# Interface chemistry of a minibinder against a YadA-like protein

The starting design was an 88-residue minibinder that lay across the β-sheet of its target, a YadA-like family protein from Brevundimonas. Its two helices covered a largely hydrophobic face, while one strand paired with the sheet's edge. All structures and binding outcomes here were computed, not measured.

Target sequence: MPGDVEVYQQFRVYDVAQAAVDTVRQDLRAFRDLQDRNLSQGLALAGALEIQGPAEGRSNRFGMSSATYDGTLAVGLSYSRRSNNLDLGAGMSFTEDKVMGKVSAGWSW

Starting design: MSEEKFKKIKEIFENELGKQFDKVAKKFKKQFGDKKNVLVQIPIYVDDDGKPYLKLQQSTDEELKEDLLKELLKAAEIVLKKIDIVRQ

Predicted starting complex, target first:
């Protein structure tokens, strides 16, 4: 009598533990999928965020670029200006869901 | 992205950033004009709630003077102000 009740309670404990493990597995998969999407967009955005300096003999450049990573496409727009040894630039990149920007100033010889 | 949005962004970049770049150039040359190979960048990130945050990255240990940093941040604000056009 007591042994039968104790065995039944042990099976119920295992069933509850298995359900908890399955829930944790589902949560881990969801978290990983979210991280993969964030990584893909971040890398595509960074790749498309290109600021090219003006061509030789020119003072200004407006440009467009694109990058893809793991199925995510990003498009970038940029503007740069050269004043002697100083290159200045600003740009933005975007996917369907996210946007990134940058300002840059570089002095070189 | 529509052709109208692209053309509008191009015009804003050329007009508003050009004027702000002249101000940045003046301050940048004042602080770093006698130095070698100085790069300053301000990446701009926008989170899922639309809240922006900026980071300052520079190739030199010399702190930016306040007037230069101010002009660089104004350039970053122009980029932020126009990001909404692209997202629409």
């Amino acid at each position: 009598m007591p042994g039968d009740v104790e065995v039944y309670q042990q099976f119920r404990v295992y069933d509850v533990a298995q359900a908890a493990v399955d829930t944790v597995r589902q949560d881990l998969r969801a978290f990983r999928d979210l991280q993969d999407r964030n990584l893909s967009q971040g890398l595509a955005l960074a790749g498309a965020l290109e600021i090219q300096g003006p061509a030789e003999g020119r003072s200004n450049r407006f440009g467009m670029s694109s990058a893809t990573y793991d199925g995510t496409l990003a498009v970038g727009l940029s503007y740069s200006r050269r004043s002697n040894n100083l290159d200045l630039g600003a740009g933005m990149s975007f996917t369907e869901d996210k946007v990134m920007g940058k300002v840059s100033a570089g002095w070189s010889w | 992205m529509s052709e109208e949005k692209f053309k509008k962004i191009k015009e804003i970049f050329e007009n508003e950033l050009g004027k702000q770049f002249d101000k940045v150039a003046k301050k940048f040359k004042k602080q770093f004009g006698d130095k070698k190979n100085v790069l300053v960048q301000i990446p701009i990130y926008v989170d899922d709630d639309g809240k922006p945050y900026l980071k300052l990255q520079q190739s030199t240990d010399e702190e930016l003077k306040e007037d230069l940093l101010k002009e660089l941040l104004k350039a970053a604000e122009i980029v932020l102000k126009k990001i909404d056009i692209v997202r629409q």

The first helix ran over the target from Phe62 to Trp107, the second covered target Met92 and Val103, and the strand followed target Gly101 to Trp107. Each mutant was made from, and compared with, the best design so far, called the working design.

## The first helix and its surroundings

The first mutant combined F6L, K29Q and I44L. Phe6 had rested on target Phe62, Met64 and Leu77. Lys29 had hydrogen-bonded to target Ser83 and touched Leu86 and Trp107, while Ile44 had paired with the backbone of target Gly101. The combination was expected to weaken the complex and was discarded. No reliable pose emerged, leaving the cause unresolved.

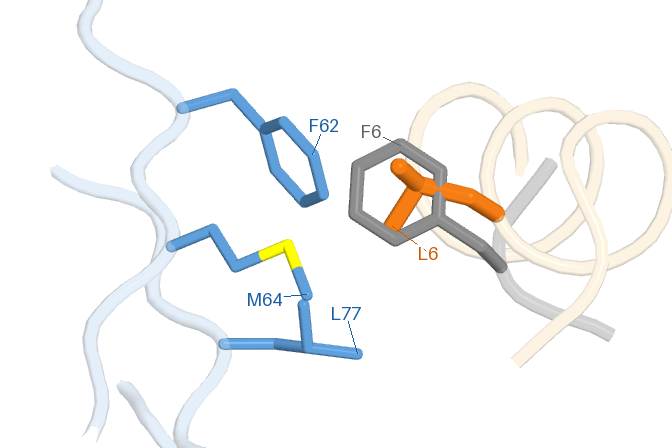
F6L beside target Phe62, Met64 and Leu77, with the old side chain gray, the new one orange and target residues blue. Dashes in these pictures mark polar contacts in a single prediction; the text goes by what most predictions agree on, which may be fewer bonds.

F28N replaced a ring lying against target Leu86, Ala105 and Trp107. Per the model, it probably impaired recognition severely, and it was dropped. The mutant could not be placed with confidence, but a small polar amide would presumably cover this hydrophobic patch poorly.

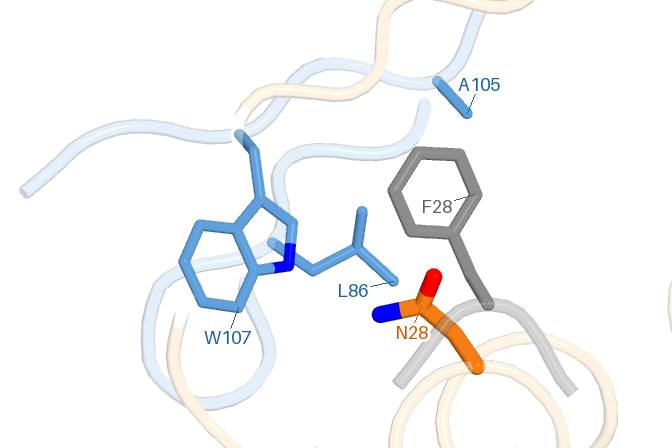
F28N beside target Leu86, Ala105 and Trp107.

F28N was next joined by F13L and V79T. Phe13 had contacted target Phe62, Leu77, Ser78, Tyr79 and Met92, whereas Val79, in the binder's second helix, had only grazed the sheet. Predicted binding in this variant was far weaker than in the working design, which stayed. The pose was again uncertain, and since F28N alone could explain the loss, its companions could not be judged.

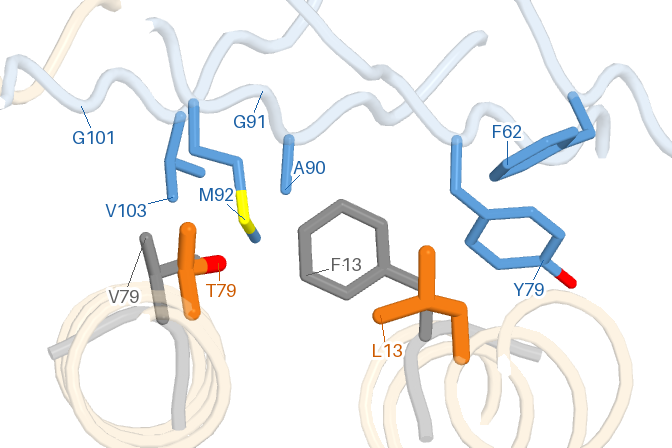
F13L and V79T near target Phe62, Tyr79, Met92 and Val103.

K29A shortened the lysine that had reached target Ser83, Leu86 and Trp107. It was expected to leave the complex about as stable and was not adopted. Alanine kept only the Trp107 contact, suggesting that the hydrogen bond to Ser83 contributed little, as is common where water competes for polar groups.

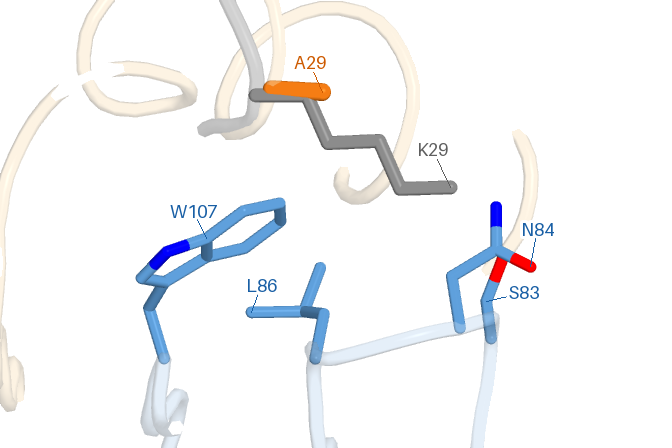
K29A beside target Ser83, Asn84, Leu86 and Trp107.

## Both helices and the edge of the sheet

The same lysine was changed again in a mutant carrying K29I, P43L and I83M. Pro43, in the strand, had scarcely reached target Gly101 and Lys102, and Ile83, in the second helix, had touched target Met92 and Val99. Per the model, the set probably enhanced recognition, and it became the working design. Ile29 lay on target Trp107, Leu43 took over target Met100 from binder Tyr45, and Met83 extended its reach to target Met100 and Gly101. Broader nonpolar coverage plausibly helped, although no single mutation could be credited.

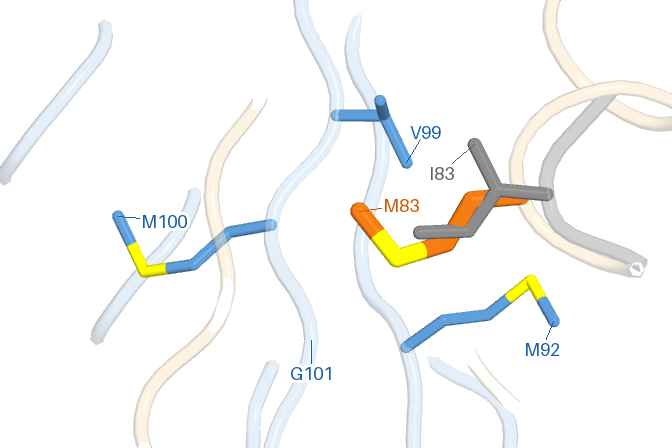
I83M beside target Met92, Val99, Met100 and Gly101.

L17M altered a first-helix leucine resting on target Tyr79 and Ala90. Modelled binding was about as strong as in the working design, so leucine stayed. Methionine touched the same residues, consistent with an even exchange of similar hydrophobic side chains, while binder Met83 lost target Gly101.

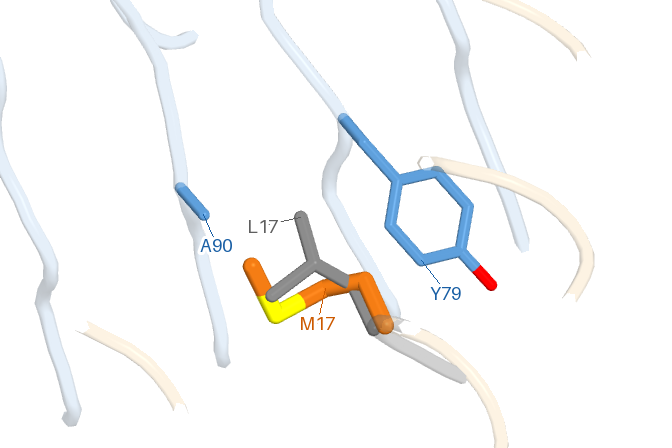
L17M beside target Tyr79 and Ala90.

G33F added a ring to a loop position that had brushed target Trp107. It was expected to leave the complex essentially unchanged and was not kept. Although the backbone of binder Phe32 gained a hydrogen bond to Trp107, the new ring only skimmed target Trp107 and Trp109, probably burying too little surface to matter.

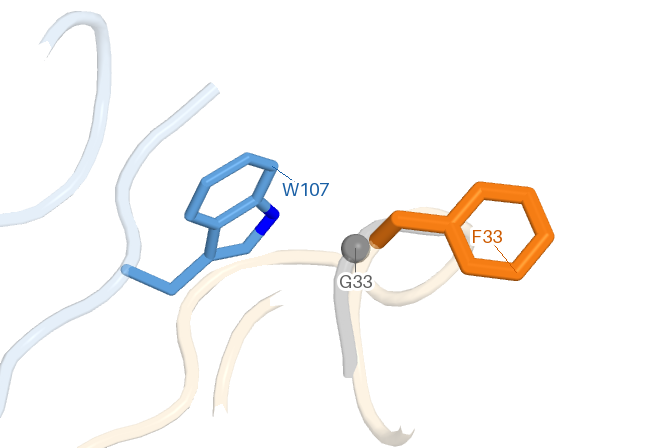
G33F beside target Trp107.

K82E reversed the charge of a second-helix residue lying against target Met92. According to the model, it probably improved recognition, and it was carried forward. Glu82 still touched Met92 and formed no salt bridge with the target. Binder Ile9 gained target Met92, while binder Phe13 exchanged Met92 for target Ala90. This repacking or the altered charge balance may have helped, but the contacts gave no clear explanation.

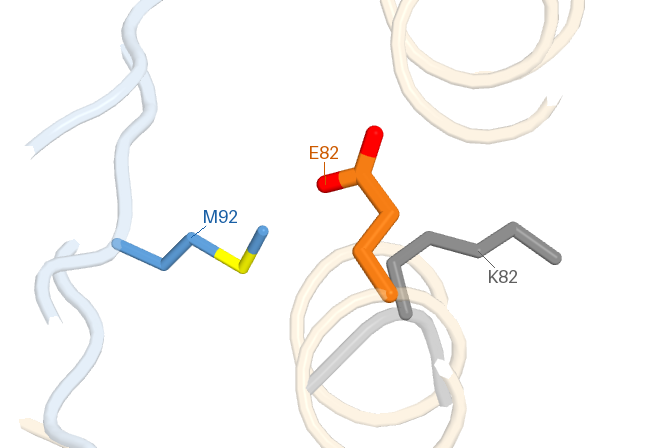
K82E beside target Met92.

K10M, G18Q and L39F were introduced together. Lys10 had leaned on target Phe62, the Gly18 backbone had hydrogen-bonded to target Arg81, and Leu39 had lain loosely beside target Ser104 to Gly106. Predicted binding roughly matched that of the working design, which was retained. Met10 kept Phe62, Gln18 added a hydrogen bond to target Tyr79, and Phe39 settled on Ser104. Binder Phe13, however, lost target Leu77 and Ala90, so gains and losses may have cancelled.

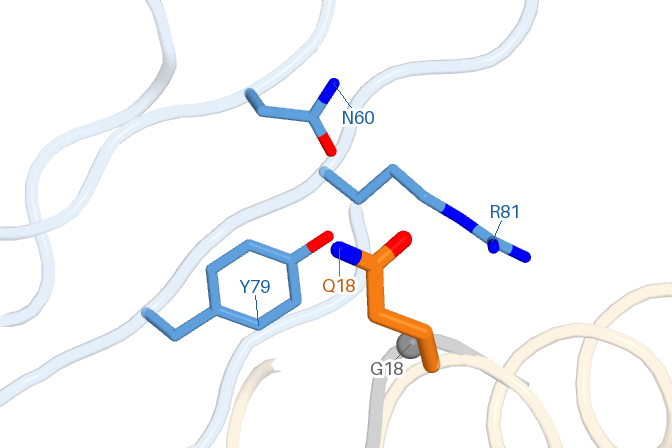
G18Q beside target Asn60, Tyr79 and Arg81.

The next mutant carried K35W, I44M and L72A. Lys35 and Ile44 had made backbone hydrogen bonds to target Trp107 and Gly101, respectively, and Leu72 had marginal contact with target Val103 and Ala105. The mutations were expected to weaken the complex greatly and were rejected. No dependable pose resulted. Losing a β-branched strand residue or shrinking a helix leucine might have loosened the binder, but neither effect was isolated.

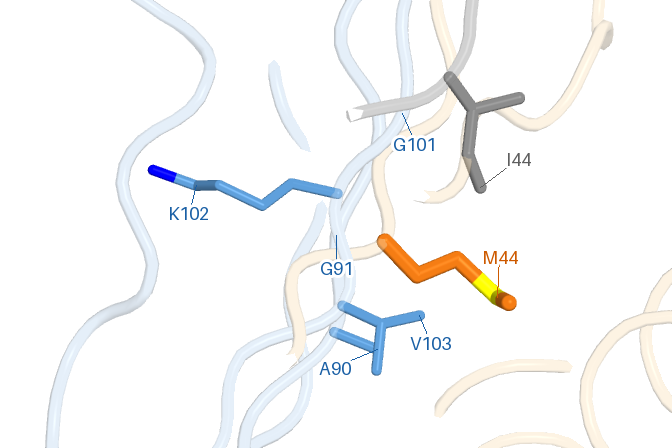
I44M, with the variant laid onto the earlier design's pose, near target Ala90, Gly101 and Val103.

## Along the first helix toward target Trp107

E14G removed a side chain with no persistent target contact. Per the model, it probably impaired recognition, so glutamate stayed. Glycine made no lasting contact either, and the likely cost lay within the binder, since glycine's flexibility tends to destabilize helices.

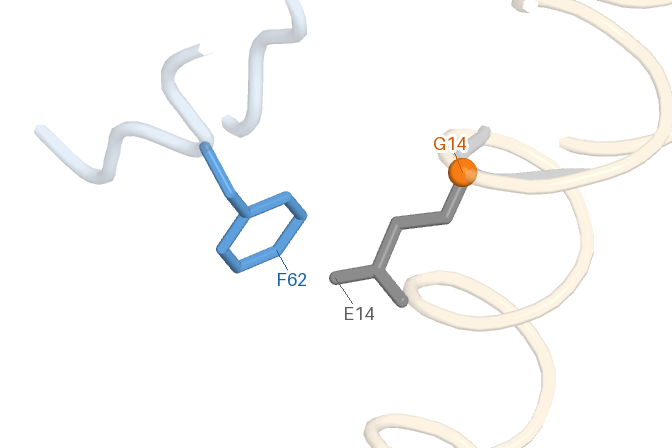
E14G with target Phe62.

G18F, G33K and A75L enlarged three small residues. Gly18 had hydrogen-bonded to target Arg81, Gly33 had grazed target Trp107, and Ala75 had sat on target Val103. Computed binding was weaker than in the working design, and the mutant was set aside. Phe18 added packing against target Tyr79 and Arg81, and Lys33 and Leu75 kept their predecessors' partners. However, binder Met1 lost target Phe94, and binder Phe6 lost target Phe62 and Leu77. Added bulk may have lifted the binder's N-terminal end.

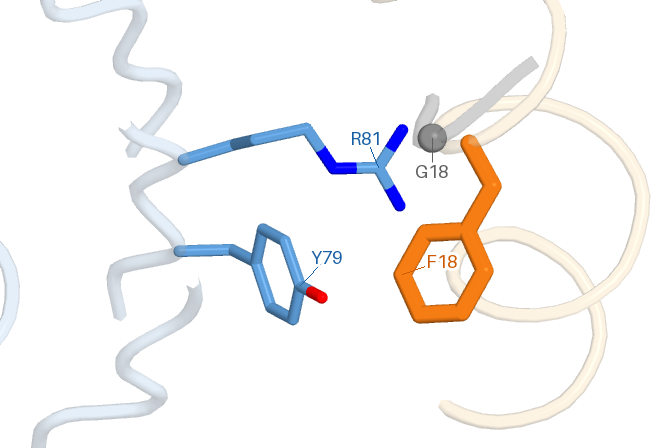
G18F beside target Tyr79 and Arg81.

F28Y added a hydroxyl to the ring that met target Leu86, Ala105 and Trp107. It was expected to weaken the complex and was not retained. Tyr28 lost Trp107, and in the adjoining binder loop Lys35 lost its hydrogen bond to that tryptophan and Lys36 its contact with target Trp109. Together with F28N, this suggested that the patch tolerated polar groups poorly.

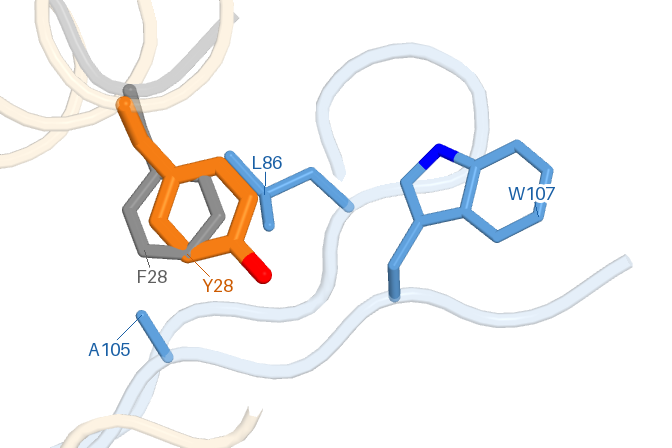
F28Y beside target Leu86, Ala105 and Trp107.

## The paired strand and the middle of the sheet

L43F changed a strand residue that by then rested on target Lys102. The model indicated that recognition probably remained intact, and leucine was kept. Phenylalanine met the same lysine, its larger ring apparently finding nothing more to cover.

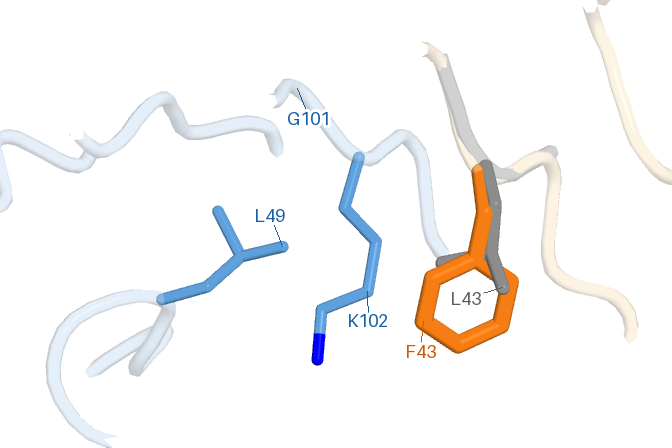
L43F near target Leu49, Gly101 and Lys102.

Q41E and T60S accompanied the reversion M83I. Gln41 had hydrogen-bonded to target Ser104, Thr60 had no stable target partner, and Met83 had spanned target Met92 and Val99 to Gly101. Predicted binding was about as strong as in the working design, which stood. Glu41 traded the hydrogen bond for a salt bridge with target Lys102, Ser60 remained unengaged, and Ile83 reached only Met92 and Val99. The salt bridge may have offset lost packing, or each change may have mattered little.

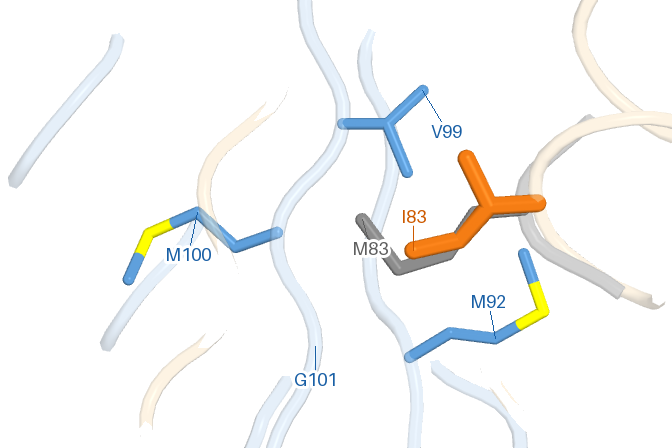
M83I beside target Met92, Val99, Met100 and Gly101.

L17M was tried again, now alongside Glu82, replacing the leucine on target Tyr79 and Ala90. It was expected to strengthen the complex and was adopted. Met17 kept the same partners, and binder Phe21 gained target Arg81, although binder Ile9 and Glu82 lost target Met92 and binder Gln41 lost its hydrogen bond. The contacts did not clearly explain the gain, but the earlier neutral result suggested a dependence on the surrounding sequence.

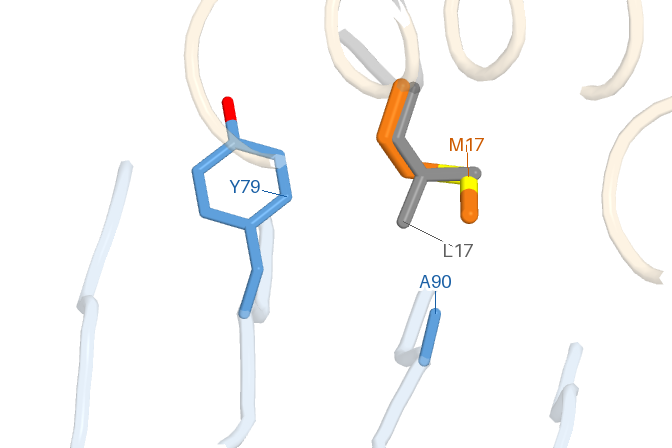
L17M with target Tyr79 and Ala90.

## The interface as a whole

This last mutant was the best design overall. It carried L17M, K29I, P43L, K82E and I83M, had a confidently modelled interface, and was predicted to bind far better than the starting design.

Final design: MSEEKFKKIKEIFENEMGKQFDKVAKKFIKQFGDKKNVLVQILIYVDDDGKPYLKLQQSTDEELKEDLLKELLKAAEIVLKEMDIVRQ

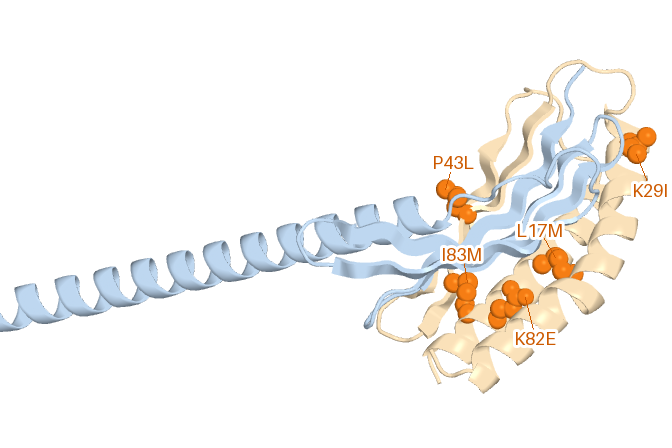
The final complex, with the target pale blue, the binder pale orange and side chains that differ from the start as orange spheres.

The predictions favored a binder that extended the target's sheet and covered its hydrophobic face. Binder Val38, Val40, Ile42 and Ile44, all β-branched, paired through their backbones with target Trp107, Ala105, Val103 and Gly101. Phenylalanines at binder positions 6, 13, 21 and 28 covered the face, supported by nonpolar side chains at 17, 29, 43 and 83. At the margins, binder Asp22 and Asp48 formed salt bridges with target Arg81 and Lys98, and glutamate was preferred to lysine at binder position 82.

The predictions disfavored polar groups at binder position 28 and glycine at helical position 14. With less certainty, because the mutations came in groups, they also argued against replacing Ile44 or placing bulky residues at both 18 and 75. Larger rings at positions 33 and 43 brought no predicted benefit.